Q: The target is the CRISPR-associated endoribonuclease Cas2 from Tepidiforma: MDERWYAIAYDIPDNRRREALATWLEGWGERVQRSVFEFQLRPSEFARMLAGIRARIDPAVDQVRVYHLGARGYRSIEVPAGPPARPRPRWFIV

The starting antibody Fv, with heavy (HC) and light (LC) chains each numbered sequentially, is: VH: EVKLEESGAELVRPGASVTLSCAASGYTFTSFYIHWVKQPPVGGLEWIGTLFPGDDYTAYNQNFKGRATLTADKSSSTAYMELRSLTSEDSAVYYCTRWPRNSRGYYSSGNKGYWGQGTSVTVSS VL: DIQMTQSPSSLSASLGGKVTITCQSSQDVFGRVGWYQHKPGKGPRLLIHYADRLQPDIPSRFSGSGSGRDYSFSISNLEPEDTATYYCLQRFGYPRTFGAGTKLELK

Computed backbone of the complex, before any changes:
Amino acid sequence: MDERWYAIAYDIPDNRRREALATWLEGWGERVQRSVFEFQLRPSEFARMLAGIRARIDPAVDQVRVYHLGARGYRSIEVPAGPPARPRPRWFIV
Amino acid sequence: EVKLEESGAELVRPGASVTLSCAASGYTFTSFYIHWVKQPPVGGLEWIGTLFPGDDYTAYNQNFKGRATLTADKSSSTAYMELRSLTSEDSAVYYCTRWPRNSRGYYSSGNKGYWGQGTSVTVSS
Amino acid sequence: DIQMTQSPSSLSASLGGKVTITCQSSQDVFGRVGWYQHKPGKGPRLLIHYADRLQPDIPSRFSGSGSGRDYSFSISNLEPEDTATYYCLQRFGYPRTFGAGTKLELK
Repeated sequence: MDERWYAIAYDIPDNRRREALATWLEGWGERVQRSVFEFQLRPSEFARMLAGIRARIDPAVDQVRVYHLGARGYRSIEVPAGPPARPRPRWFIV
Repeated sequence: EVKLEESGAELVRPGASVTLSCAASGYTFTSFYIHWVKQPPVGGLEWIGTLFPGDDYTAYNQNFKGRATLTADKSSSTAYMELRSLTSEDSAVYYCTRWPRNSRGYYSSGNKGYWGQGTSVTVSS
Repeated sequence: DIQMTQSPSSLSASLGGKVTITCQSSQDVFGRVGWYQHKPGKGPRLLIHYADRLQPDIPSRFSGSGSGRDYSFSISNLEPEDTATYYCLQRFGYPRTFGAGTKLELK
């Protein structure tokens, strides 16, 4: 397995940049909240996704945070309300 | 159980507008995109656009931009598509759908694709 | 827009046989390809997502593969209920785009 787990949260005031970023992220992963996406990506895919983030934001005013979750972090996501963060894949149950 | 219930068949005249509805149940409406897909009598499926009810984000196929408007009512968990300036080429079955998550992993029932039953729109003079 | 070139446009095949349908995207879509079955009078049914992941409750005689720009979908041990139109869909870029479809008839 060469896939890694990530979460991205953002706060982008400009509507056009926010929509452009959401559009980019939707190609790579899943929108789980208004401004939060989750991802399972190979490192090379992550690098391309991150480059696209940098191309779509204004670093002077936009805020984007990338969390590297790891397998333990991903499995430990608690969802008290809303859709489940993840299923339990058979190969990941330990 | 997740359900997408679409409004009933529409018979409309050229130049008119129609609004189709898609009532969602069995899941958190604001946490998934709703997509709209056209199936004409002849030809294949065509993606119209999408809406994320959580923040009303929309994206449209250029063929429908300016003529289609996607909206949602969070209180009733219902998505809407308005099509304007109808022609006979708009006669089709229109589906609303919730697609699975865009990821490789196995997922529980939350990773299924769900489709409405379709709404038939007939545009006639 | 990312185009999905689906081939062939139609197929005839025998019960118990195997068919393969292909889609080529105009750019890399990084495996974000789904395969749908569509029968008249019913909504489309997702069979495969993310190029090769079988949906729950879909028989294993359906399969998908591919990467980059080249994707394939196969049905083995064909049954009469497999008569349908099949579509690929890319979910990497906006607008989302379907292939033109493949009509499958069984004899």

A: All structures and binding outcomes here come from computational predictions, not measurements.

Q: What do HC D55I in CDR-H2 and HC S103T in CDR-H3 do together?

A: They are predicted to improve binding, and both are kept. Isoleucine trades a salt bridge with target R31 for nonpolar contact with it, and still lies against target R34. Threonine loses serine's hydrogen bond to target Q40. Covering the arginines' carbon stems may help, but neither mutation is isolated.

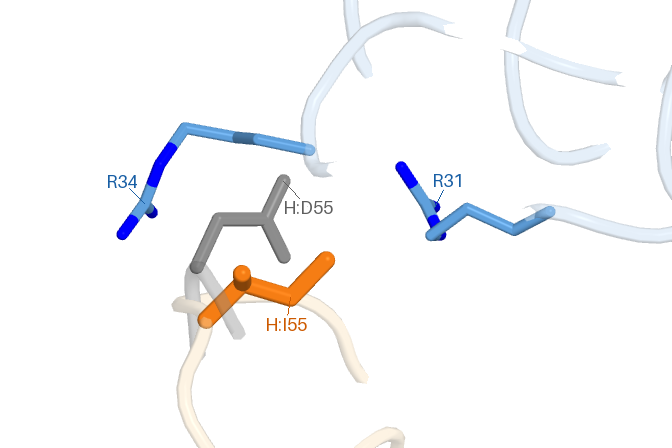
HC D55I beside target R31 and R34, with the old side chain gray, the new one orange and target residues blue. Throughout, dashed lines are the polar contacts of just the one model drawn; the text goes by what most predictions agree on, which may be fewer bonds.

Q: What about HC S108E in CDR-H3?

A: Computed binding holds level, so it is not adopted. Neither serine nor glutamate makes steady contact with the target.

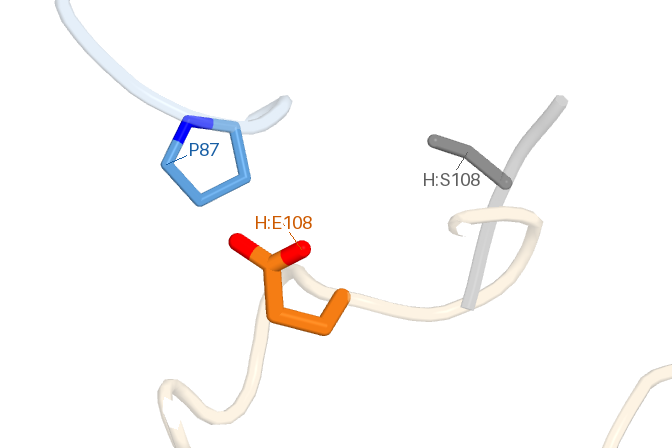
HC S108E near target P87, with the old binder laid onto the new pose.

Q: And HC S108E combined with HC G105S and, in CDR-L3, LC Y94F?

A: This candidate comes out ahead in the prediction and becomes the best design so far. HC S105 hydrogen-bonds to target Q40 through backbone and side chain, where glycine only grazed it. LC F94 keeps the contact with target T23 but leaves E26, and HC E108 just brushes target R88. The other two mutations seem likelier contributors than the glutamate.

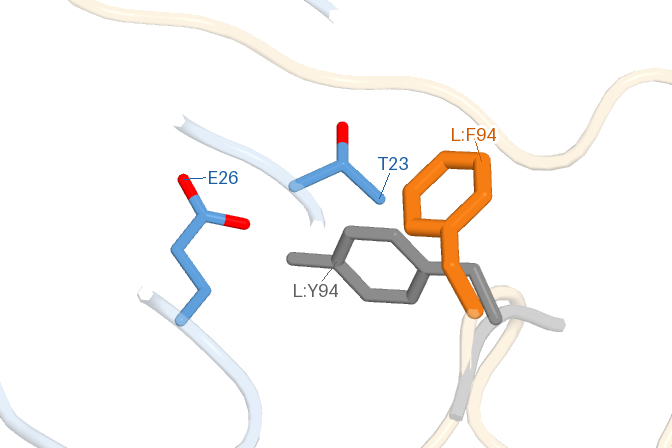
LC Y94F with target T23 and E26.

Q: How does HC R104N in CDR-H3 fare?

A: Computed binding goes down, and arginine stays. Its salt bridge with target E3 becomes a neutral hydrogen bond, suggesting that this acidic loop residue prefers a positive partner.

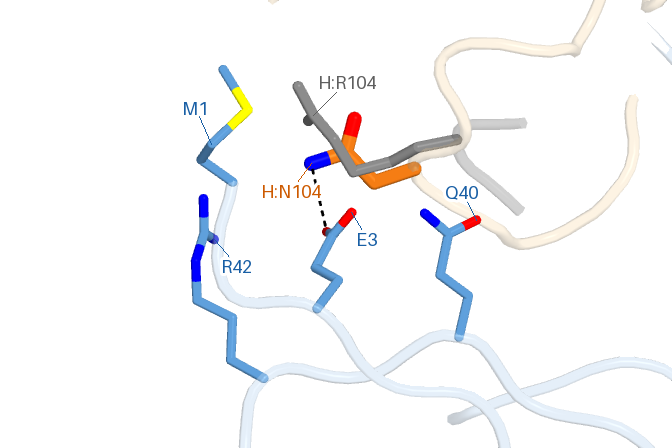
HC R104N among target M1, E3, Q40 and R42.

Q: Suppose the candidate has HC I55G and, in CDR-L3, LC F92H?

A: The pair is predicted to impair binding and is dropped. Glycine gives up the packing against target R31 and R34. Histidine still meets target W28 and hydrogen-bonds to the backbone of G27, but is more polar than phenylalanine. Lost nonpolar surface at either site could be responsible.

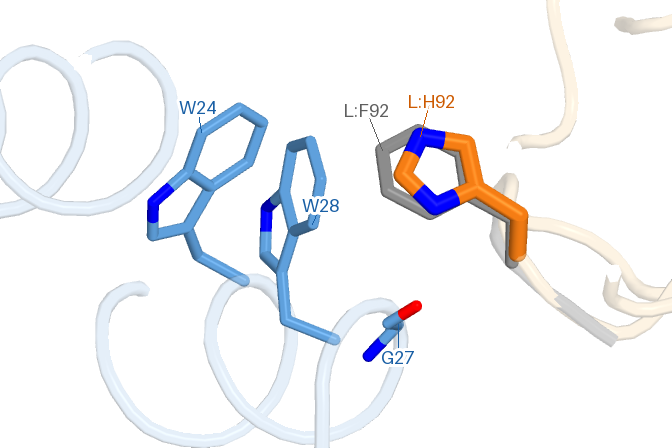
LC F92H beside target W24, G27 and W28.

Q: What happens with HC Y33D in CDR-H1, plus LC F30D and LC R32H in CDR-L1?

A: The candidate falls far behind in the prediction, with no reliable placement on the target. HC Y33 lay against target E30, and LC F30 against W28 and R48. LC R32 hydrogen-bonded to the backbone of target G27 and W28 and paired with E45. Losing two rings and a positive charge beside these glutamates is plausibly too much.

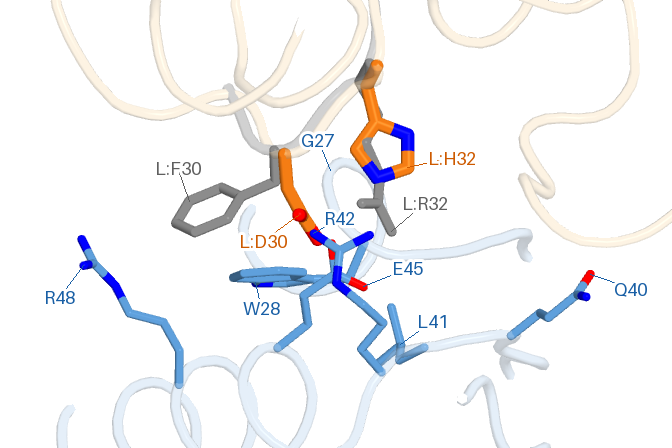
LC R32H and LC F30D near target G27, W28, E45 and R48, with the variant laid onto the earlier pose.

Q: What if HC E108S restores the serine?

A: Predicted binding is essentially unchanged, and glutamate remains. A glancing contact with target R88 gives way to one with P87, so this position seems to matter little.

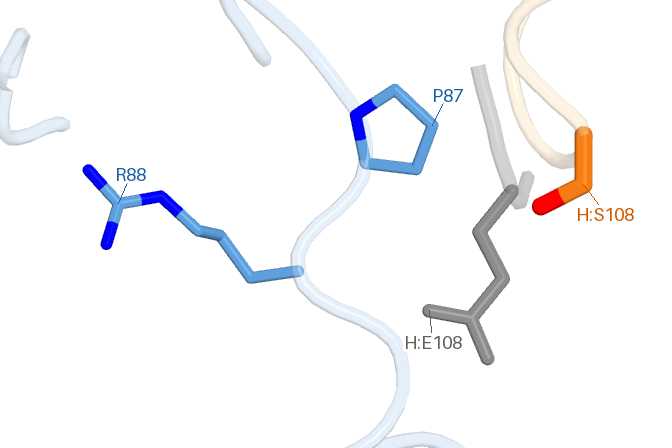
HC E108S near target P87 and R88.

Q: How about HC Y57W in CDR-H2, with LC F30Y and LC F92R?

A: Computed binding drops sharply, and no dependable pose emerges. HC Y57 hydrogen-bonded to target E26 and lay against R31, while both phenylalanines touched target W28. Added bulk or a charge beside that tryptophan could be at fault, but the effects cannot be separated.

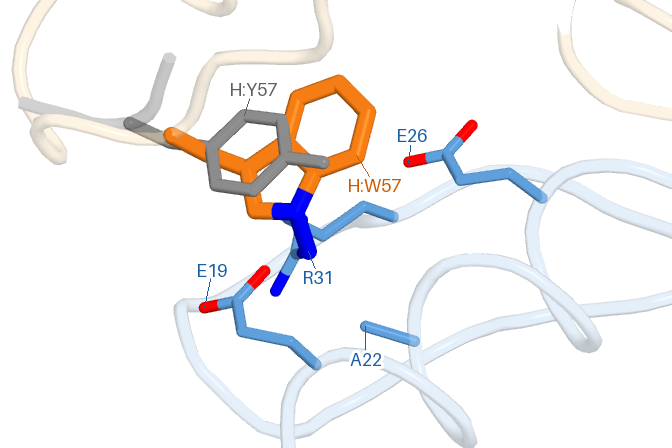
HC Y57W with target E19, A22, E26 and R31.

Q: And HC Y57R alone?

A: It is predicted to boost binding and joins the best design so far. Where tyrosine hydrogen-bonded to target E26, arginine forms salt bridges with both E19 and E26 and a hydrogen bond to T23. Matching this acidic helix face apparently outweighs the like charge of nearby target R31.

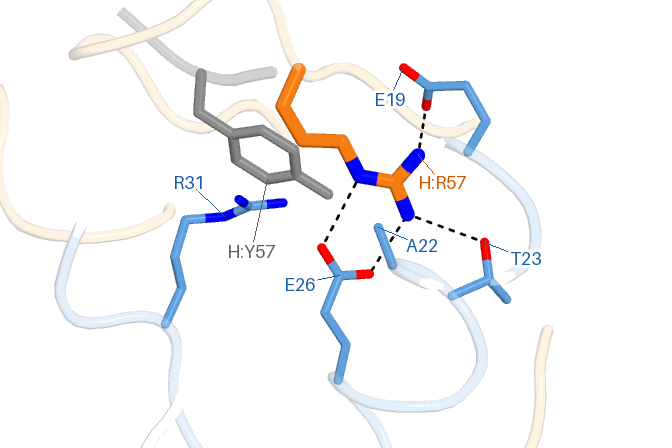
HC Y57R with target E19, A22, T23, E26 and R31.

Q: What does LC F92A do?

A: It is predicted to diminish binding greatly, leaving no trustworthy pose. Phenylalanine covered target G27 and W28. Glycine's lack of a side chain leaves room for a large group to approach the helix, and alanine is probably too small to fill it.

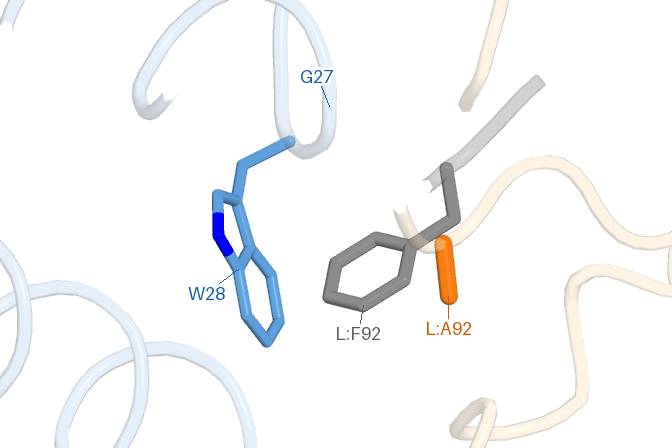
LC F92A beside target G27 and W28.

Q: What about HC G54S in CDR-H2, LC F30S, and LC Y50H in CDR-L2?

A: Computed binding goes down steeply, and the antibody shifts position. None of the new residues holds a steady contact. HC G54 and LC Y50 only skimmed the target, whereas LC F30 rested against target W28, E45 and R48, making its loss the leading suspect, though unproven.

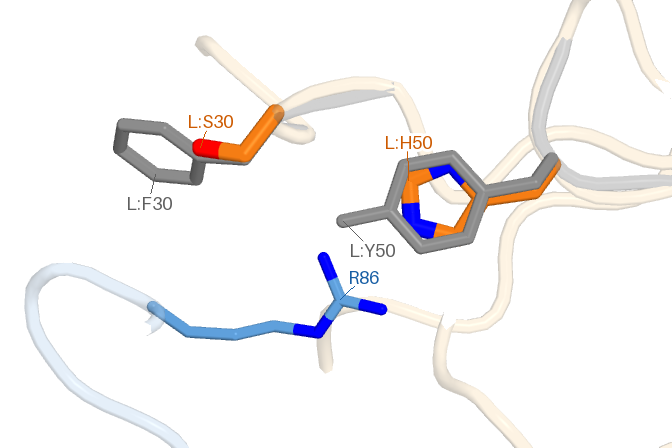
LC F30S and LC Y50H with target R86, the old binder laid onto the new pose.

Q: Does HC T103D change anything?

A: The prediction is about even, so threonine stays. It sat against target Q40, while aspartate only grazes Q40 and Y74. HC R101 gains a salt bridge with target E38 as LC R32 loses its own with E45, perhaps cancelling out.

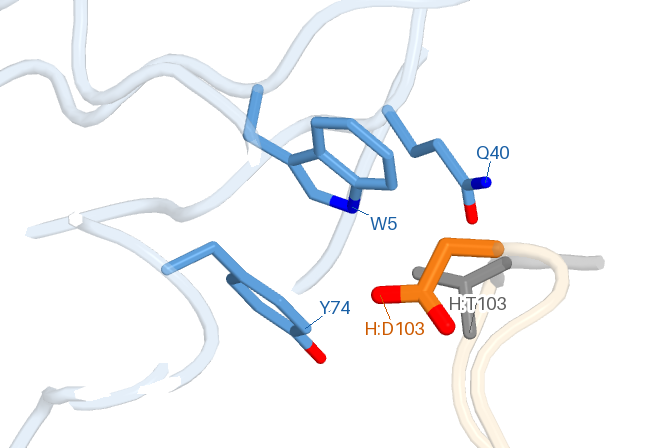
HC T103D near target W5, Q40 and Y74.

Q: And HC Y107T in CDR-H3 with LC F92M?

A: Computed binding hardly moves, and neither is kept. Methionine covers target G27 and W28 as phenylalanine did, suggesting that nonpolar bulk can serve without a ring. Threonine loses tyrosine's contacts with target Y74 and R86 at no evident net cost.

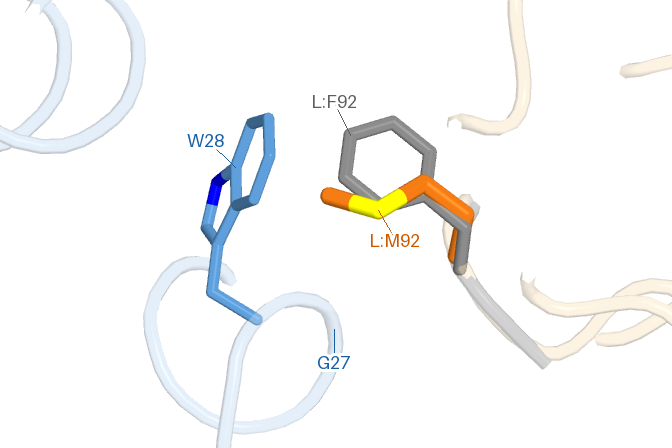
LC F92M against target G27 and W28.

Q: What comes of HC R57D?

A: It comes out behind in the prediction. Aspartate pairs with target R31 but forfeits the links to E19, E26 and T23. The helix glutamates appear to be the more valuable partners.

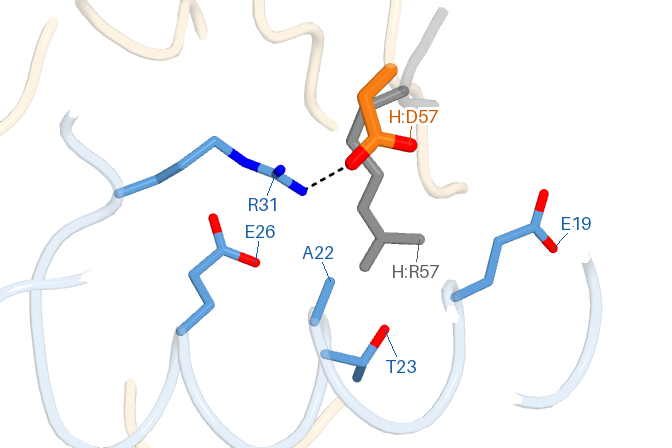
HC R57D with target E19, A22, T23, E26 and R31.

Q: How do HC F32I in CDR-H1, HC I55T, and LC R96F in CDR-L3 fare?

A: They are predicted to impair binding severely, and the antibody docks differently. HC 32 leaves target P83, HC 55 moves from target R31 and R34 to P83, and LC 96 loses its faint contact with target E26 and G27. These contacts don't reveal which mutation causes the move.

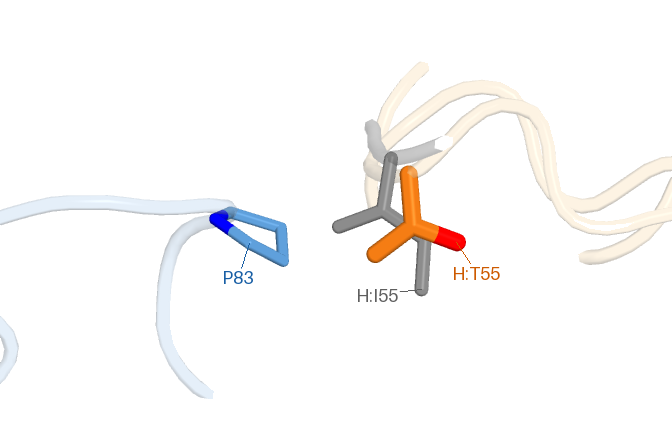
HC I55T near target P83, with the old binder laid onto the new pose.

Q: What about HC S105G with HC Y107S?

A: Predicted binding stays much the same, so the design is left as it is. Glycine keeps the backbone hydrogen bond to target Q40, while the side-chain bond is lost, as are tyrosine's contacts with target Y74 and R86. Both side chains look dispensable.

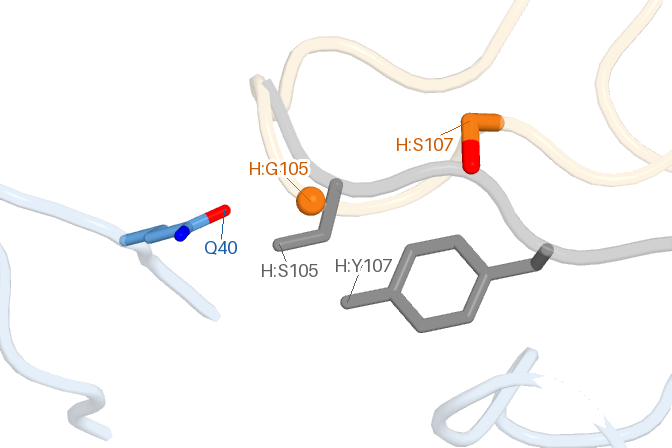
HC Y107S and HC S105G near target Q40, with the old binder laid onto the new pose.

Q: And HC R57Y with LC F30L?

A: This candidate comes out far behind in the prediction. Tyrosine hydrogen-bonds to target E26 but loses both salt bridges, undoing an earlier gain. Leucine touches the same target W28, E45 and R48 as phenylalanine, so the contacts don't show whether it adds to the loss.

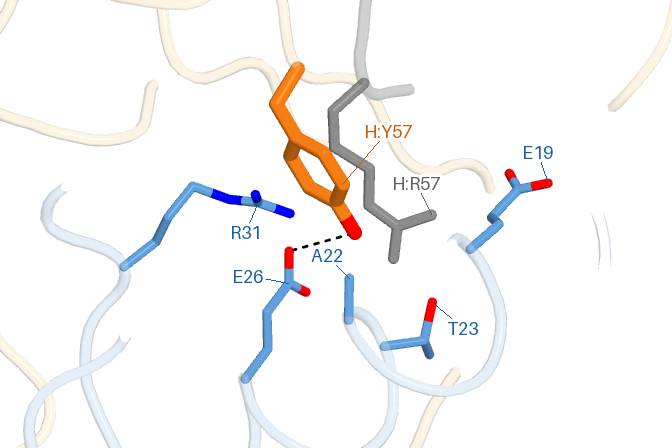
HC R57Y with target E19, A22, T23, E26 and R31.

Q: Which design is best overall?

A: The one carrying HC D55I, Y57R, S103T, G105S and S108E with LC Y94F. Its predicted binding is far better than the start's, and its interface is modelled with confidence: VH: EVKLEESGAELVRPGASVTLSCAASGYTFTSFYIHWVKQPPVGGLEWIGTLFPGIDRTAYNQNFKGRATLTADKSSSTAYMELRSLTSEDSAVYYCTRWPRNTRSYYESGNKGYWGQGTSVTVSS VL: DIQMTQSPSSLSASLGGKVTITCQSSQDVFGRVGWYQHKPGKGPRLLIHYADRLQPDIPSRFSGSGSGRDYSFSISNLEPEDTATYYCLQRFGFPRTFGAGTKLELK

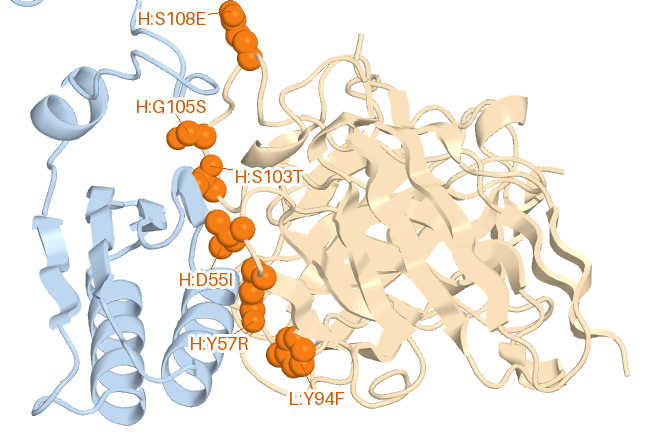
The final complex, target pale blue and binder pale orange, with side chains that differ from the start as orange spheres.

Q: What does this target want from a binder?

A: The predictions favor positive charge facing its glutamates, with arginine at HC 57 for target E19 and E26 and at HC 104 for target E3. They also favor a large nonpolar side chain at LC 92, phenylalanine or perhaps methionine, over target G27 and W28.

Evidence from combined mutations is less certain, but supports keeping LC F30 and LC R32 around target W28 and E45, HC Y33 by target E26 and R31, and HC I55 against target R31 and R34. HC 103, 105, 107 and 108 appear tolerant of the substitutions tried.

The predictions argue against making HC 57 acidic, removing the charge at HC 104, or putting small or charged side chains in place of the phenylalanines around target W28.